# A nanobody interface with 4-hydroxybenzoyl-CoA thioesterase

The target, 4-hydroxybenzoyl-CoA thioesterase, is an enzyme that hydrolyses a coenzyme A thioester. The site considered here comprises a helix near its C terminus, the proline-rich tail that follows, a neighbouring strand and loop, and the N terminus.

Target sequence: MPFETSQPLRFGDCDLTGIAYHPAYFSMLVEVNRAMFASFGVSWEEMMLERNLGMPVLKMDIGFEKPARFGDVLDFSMHVRRIGNSSLDLETFARVKGEVIWSVRQRIVLTSTEDHRSRPWPDDVRAGLETYMDPPA

Starting nanobody sequence: EVKLVESGGGLVQPGGSLRLSCAASGFTGSFVRMGWYRQTPGKQRDLVADILANGITKYGDSVKGRFTISRDNTKNTVYLQMNSLKPEDTAVYYCARFYRENYETKRYWGQGTQVTVSS

The predicted pose of the binder on its target:
Amino acid sequence: MPFETSQPLRFGDCDLTGIAYHPAYFSMLVEVNRAMFASFGVSWEEMMLERNLGMPVLKMDIGFEKPARFGDVLDFSMHVRRIGNSSLDLETFARVKGEVIWSVRQRIVLTSTEDHRSRPWPDDVRAGLETYMDPPA
Amino acid sequence: EVKLVESGGGLVQPGGSLRLSCAASGFTGSFVRMGWYRQTPGKQRDLVADILANGITKYGDSVKGRFTISRDNTKNTVYLQMNSLKPEDTAVYYCARFYRENYETKRYWGQGTQVTVSS
């Protein structure tokens, strides 16, 4: 099953006509990513500050299907598609009233903040990610 | 070569029961979780029930209290006991096994078994 969370579109995320501009989606996506890790007990602060691990995004493939408007609530579903040794493939959909309005595929690589080289997923983090591994696209 | 063999599907009247089985063979990777998903035409596969390596079970909201997942002592077979079946439970039921192999977490699907609940 995917990780699910909802975020309202705020006034400050919109242009003068009330339509969300493109950077707003990335800001919300960062919070969706953080919230997924938090849902299985993994704090990004602990990862970075205690474990010296970062999660840079290597690649995004984005679909802007329909505009979001001020007052909309965006329902996010984040699917863990593949878990490699140090890599993670995510597919995330944002919906308004059940209709997909935005989508993204992300490739993330776990890296050391000290030497910027890849690191294998720790067992506790891998186990958490496995709970959201969602077999069909 | 890996296999999942599903059995126990069929036609049943509302209020009836079925027991699905999924036998796994040929897996050399570490067990992660195994469970059941269902799909109706034109929709994505939804979680029905899942059992994790630590024994924790999860259920979809619509089946809680009616369905029970269990795993045998050898950990090669999982069962889904489906009680108080409703017409909306009609779907193809897929067994899925997640395992760690070659420094990855991998998934294998069974071929599915049809469950039909109608008068």
């Amino acid at each position: 099953m995917p990780f699910e969370t909802s975020q309202p579109l705020r006034f400050g995320d919109c242009d003068l006509t009330g339509i969300a501009y493109h950077p707003a989606y990335f800001s919300m996506l960062v919070e969706v990513n953080r919230a997924m890790f938090a849902s299985f007990g993994v704090s990004w602060e602990e990862m970075m500050l205690e474990r010296n691990l970062g999660m840079p995004v290597l690649k995004m493939d984005i679909g802007f299907e329909k505009p979001a408007r001020f007052g909309d609530v965006l329902d996010f579903s984040m699917h863990v598609r593949r878990i490699g040794n140090s890599s993670l493939d995510l597919e995330t959909f944002a919906r308004v009233k059940g209709e997909v309005i935005w989508s993204v595929r992300q490739r993330i690589v776990l890296t050391s903040t000290e030497d910027h080289r890849s690191r294998p997923w720790p067992d506790d983090v891998r186990a958490g990610l496995e709970t959201y591994m969602d077999p069909p696209a | 070569e890996v296999k999942l063999v599903e059995s126990g599907g069929g036609l049943v009247q509302p209020g009836g029961s079925l027991r699905l089985s999924c036998a796994a063979s040929g897996f050399t990777g570490s067990f992660v979780r195994m469970g059941w998903y269902r799909q109706t035409p034109g929709k994505q596969r939804d979680l029905v029930a899942d059992i994790l390596a630590n024994g924790i079970t999860k259920y979809g909201d619509s089946v809680k209290g009616r369905f029970t997942i269990s795993r045998d002592n050898t950990k090669n077979t999982v069962y889904l006991q489906m009680n108080s079946l409703k017409p909306e439970d009609t779907a193809v039921y897929y067994c899925a096994r997640f395992y760690r192999e070659n420094y990855e977490t991998k998934r294998y699907w069974g071929q599915g078994t049809q469950v039909t609940v109608s008068s």

All structures and effects on binding described here are computed, and none has been tested by experiment. Residues are numbered sequentially along each chain, without an antibody numbering scheme. Each trial makes one replacement in the parent sequence, the best-ranked binder at that point, and is compared with it.

## The helix and its end

In the first trial, R100->K in the binder's CDR3, predicted affinity falls. The arginine forms a salt bridge with target E130 and lies against target R126, despite their like charges. The lysine variant yields no reliable pose, so its contacts cannot be read. Positive charge alone appears insufficient, perhaps because the flat guanidinium group can both pair with a carboxylate and stack on another arginine.

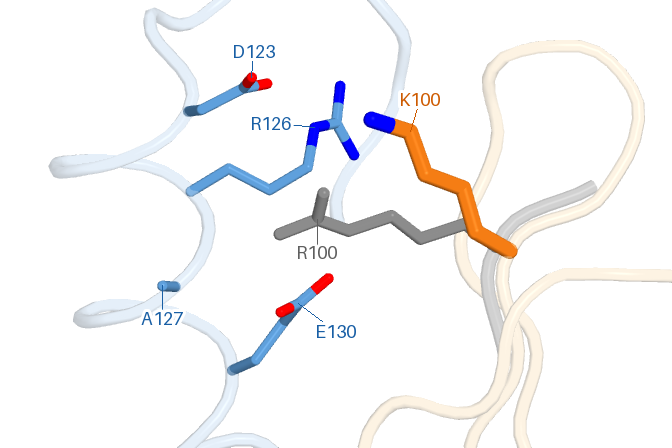
R100->K overlaid on the parent's pose near target D123, R126 and E130, with the old side chain gray, the new one orange and target residues blue. Throughout, dashed lines are the polar contacts of just the one model drawn; the text goes by what most predictions agree on, which may be fewer bonds.

K58->R, in CDR2, ranks far better. The lysine only grazes target T131, whereas the arginine forms a hydrogen bond to its backbone. Helix ends often expose carbonyl oxygens, and the longer reach and additional donors of arginine probably suit this one. The variant becomes the parent sequence.

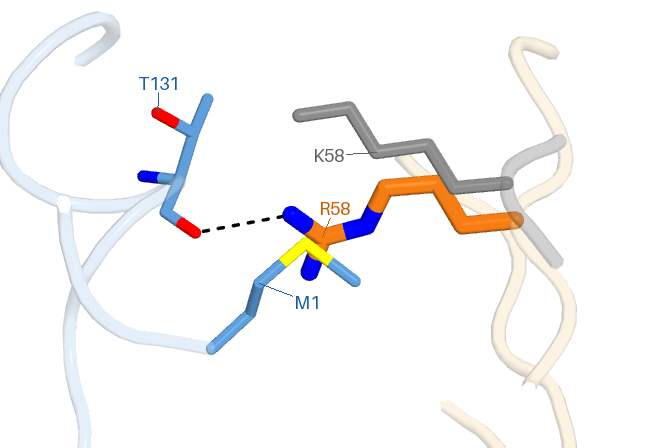
K58->R beside target M1 and T131.

## The tail and the adjoining helix turn

The CDR3 replacement F98->W gives a poorer predicted binder. Phenylalanine rests against both M133 and P135 of the target, while tryptophan keeps only M133. Binder Y37 and W109 gain contact with P135, but binder R107 loses a hydrogen bond to the backbone of target P136. The larger ring may shift the way the tail is seated, and F98 is retained.

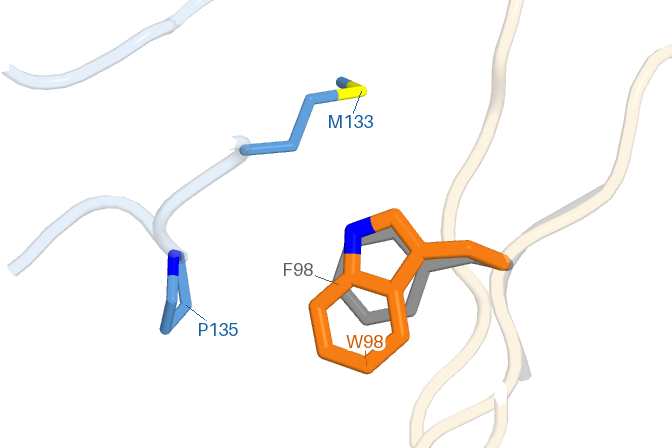
F98->W with target M133 and P135.

With R107->S, also in CDR3, predicted binding is improved. The arginine lies against target P135 and forms hydrogen bonds to the backbone of P135 and P136, whereas serine scarcely reaches P135. These lost contacts do not explain the gain, although holding a flexible, charged side chain here may cost more than its bonds return. S107 enters the parent sequence.

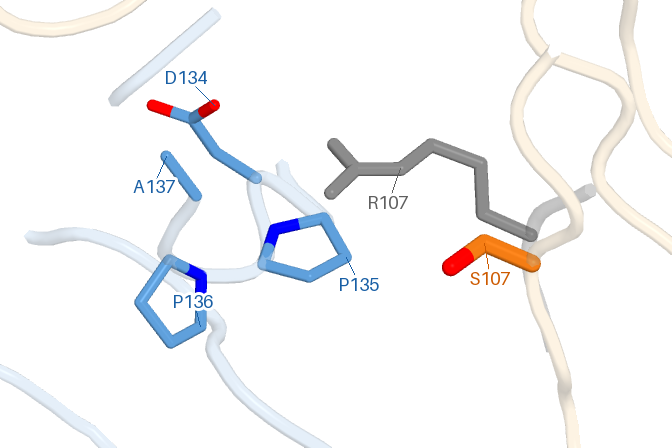
R107->S along target residues D134 to A137.

L52->V, in CDR2, ranks far worse and is set aside. Leucine makes only marginal contact with target T131, and valine has no persistent contact with the target. So small a difference hardly accounts for the size of the effect.

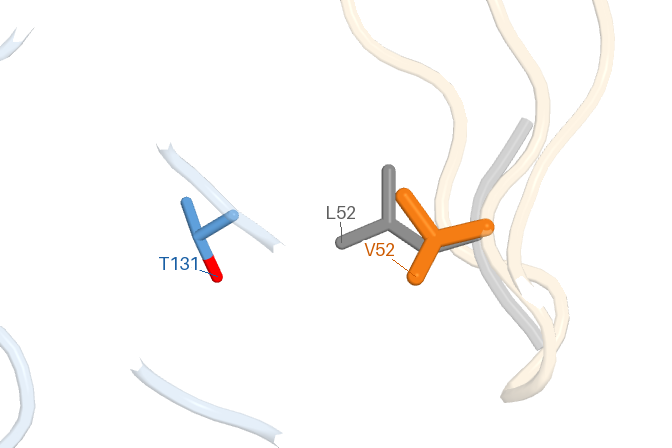
L52->V near target T131.

For S107->F in CDR3, predicted affinity rises. Where serine only brushes target P135, phenylalanine sits against it. Aromatic faces pair well with proline rings, and this uncharged contact may be why phenylalanine outranks both serine and the earlier arginine. The parent sequence now carries R58 and F107.

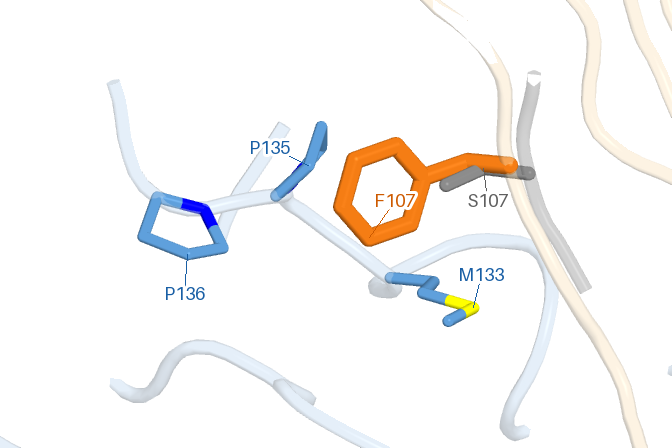
S107->F with target M133, P135 and P136.

## The charged face of the helix

R100->G, in CDR3, makes a far poorer predicted binder. In the current parent, the arginine forms salt bridges with target D123 and E130 and lies against R126 and E130. Glycine has no side chain to offer these residues, and the variant cannot be placed on the target with confidence. The parent is kept.

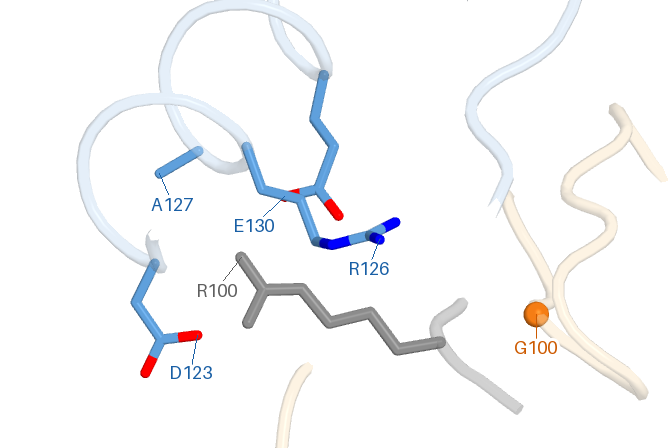
R100->G superimposed on the parent's pose, with target D123, R126 and E130.

With R100->Y at the same position, predicted binding is greatly reduced. Tyrosine still meets target R126 and forms a hydrogen bond to E130, and binder Y37 gains contact with target P135, but both salt bridges disappear. Taken together, the lysine, glycine and tyrosine variants suggest that this face prefers positive charge and a flat shape combined. R100 stays.

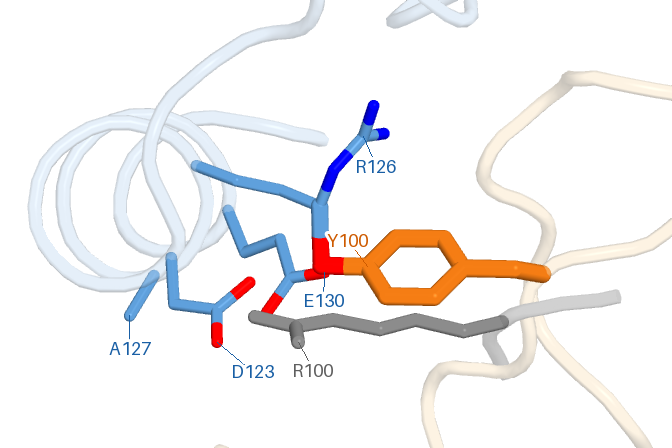
R100->Y facing target D123, R126 and E130.

## The strand and loop beside the helix

Y103->F, in CDR3, leaves predicted binding essentially unchanged. Either ring rests on target N85, and either residue uses its backbone to form a hydrogen bond to target R126. The main-chain hydrogen bond with N85 is absent in the variant, at no evident cost. The tyrosine hydroxyl seems dispensable, but with nothing gained the parent keeps Y103.

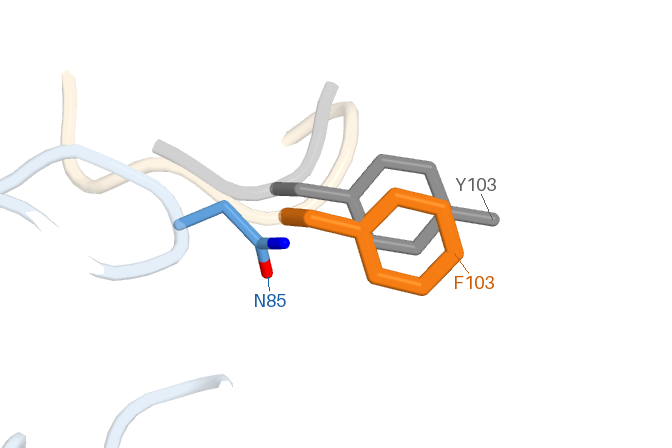
Y103->F next to target N85.

After T105->V, further along CDR3, predicted affinity falls sharply. Threonine nestles against target I83, E130 and M133, forms hydrogen bonds to R126 and E130, and pairs its backbone with that of I83. Valine keeps only the packing against E130 and M133.

The changes extend to other binder residues. R100 loses its salt bridge to target D123 and its packing against E130, and Y103 loses its main-chain bond with target N85. New contacts from binder Y37 and F98 to the tail do not compensate. Since valine is nearly the same shape as threonine, the hydroxyl probably helps hold CDR3 in register between strand and helix. T105 is retained.

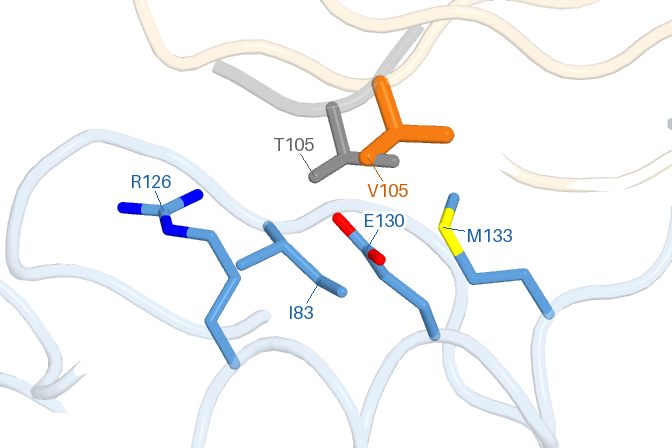
T105->V among target I83, R126, E130 and M133.

## The helix end and the N terminus

R33->L, in CDR1, ranks worse. The arginine donates hydrogen bonds to the backbone of target E130 and M133, while leucine, with no side-chain donor, merely skims E130. Binder L52 settles against target T131, but binder R100 loses its salt bridge to target D123. The exposed backbone appears to favor a polar partner, and R33 remains.

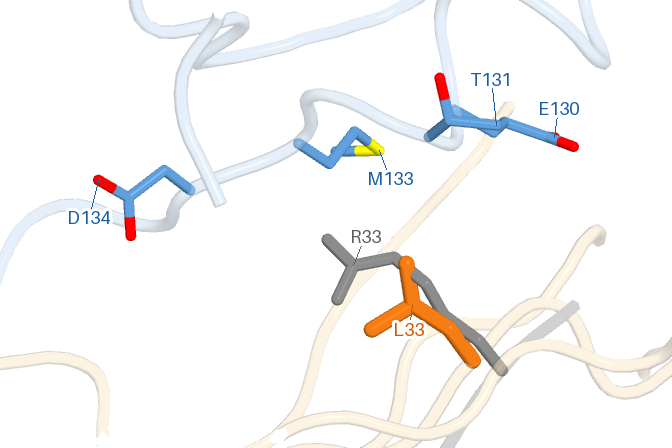
R33->L near target E130, T131, M133 and D134.

The CDR2 replacement R58->L greatly reduces predicted binding. In the parent, arginine lies against target M1 and T131 and bonds to the T131 backbone. Leucine keeps only the M1 contact. Binder R33 picks up a bond to the T131 backbone and binder Y37 and F98 gain tail contacts, while the salt bridge from binder R100 to target D123 is lost. Nonpolar contact with M1 seems a poor substitute for the hold of R58 on T131, and the parent stands.

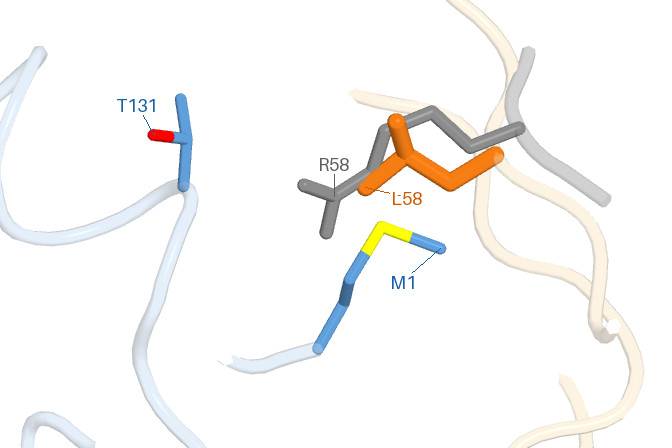
R58->L with target M1 and T131.

Predicted affinity falls with L52->R, also in CDR2. Both side chains make only slight contact with target T131, but in the variant binder R58 no longer rests on target M1. The added arginine may disturb R58 without finding a partner of its own. It is not carried forward.

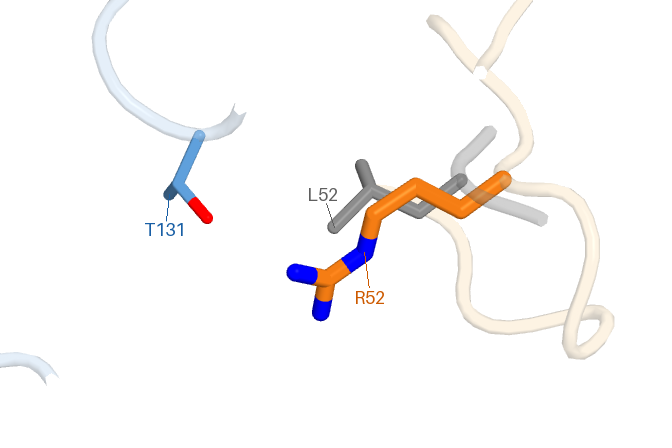
L52->R beside target T131.

L52->T gives a poorer predicted binder, so leucine is kept. The faint contact with target T131 is no longer sustained, binder R100 loses its salt bridge to target D123, and binder W109 leaves target P135. Valine, arginine and threonine all rank below a leucine that hardly meets the target, which suggests an indirect role for L52, perhaps in supporting the binding loops.

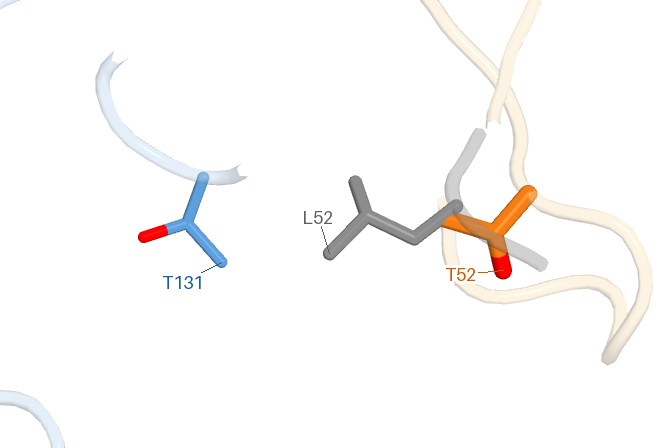
L52->T with target T131.

R58->S, in CDR2, ranks far worse and leaves the parent in place. Serine gives up both the packing and the backbone hydrogen bond at target T131, and only grazes M1. Serine can donate a hydrogen bond but is presumably too short here. Like lysine and leucine, it fails to make the bond to T131 that arginine does.

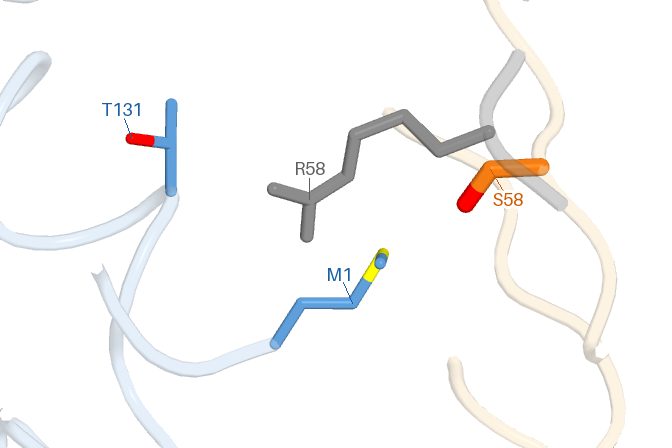
R58->S near target M1 and T131.

## The interface as a whole

The best design of the series differs from the start by K58->R/R107->F. It ranks far better than the starting nanobody, and its interface is predicted with confidence.

Final nanobody sequence: EVKLVESGGGLVQPGGSLRLSCAASGFTGSFVRMGWYRQTPGKQRDLVADILANGITRYGDSVKGRFTISRDNTKNTVYLQMNSLKPEDTAVYYCARFYRENYETKFYWGQGTQVTVSS

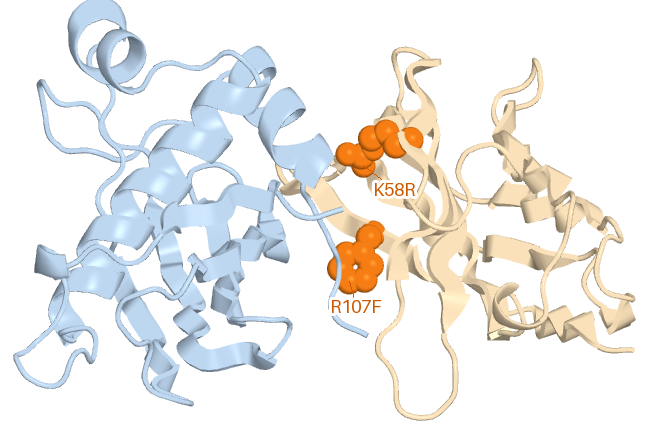
The whole final complex, with the target pale blue, the binder pale orange and side chains that differ from the start shown as orange spheres.

The predictions favor a polar grip on the target's helix. Binder position 100 prefers arginine, which bridges target D123 and E130. Arginines at 33 and 58 supply hydrogen bonds to the backbone where the helix ends, and threonine at 105 links the helix to the strand at target I83. Nearby, binder position 103 accepts either tyrosine or phenylalanine against target N85. Binder E104 pairs with target R82, although no trial tests its contribution.

Along the tail, the predictions favor aromatic packing, with phenylalanine at binder positions 98 and 107 joining framework W109 around target P135. Leucine is preferred at binder position 52 despite its marginal contact. The replacements predicted to weaken binding, and so to be avoided, are those that give up any of the three arginines, remove the hydroxyl at 105, enlarge the ring at 98, or put a beta-branched or positively charged residue at 52.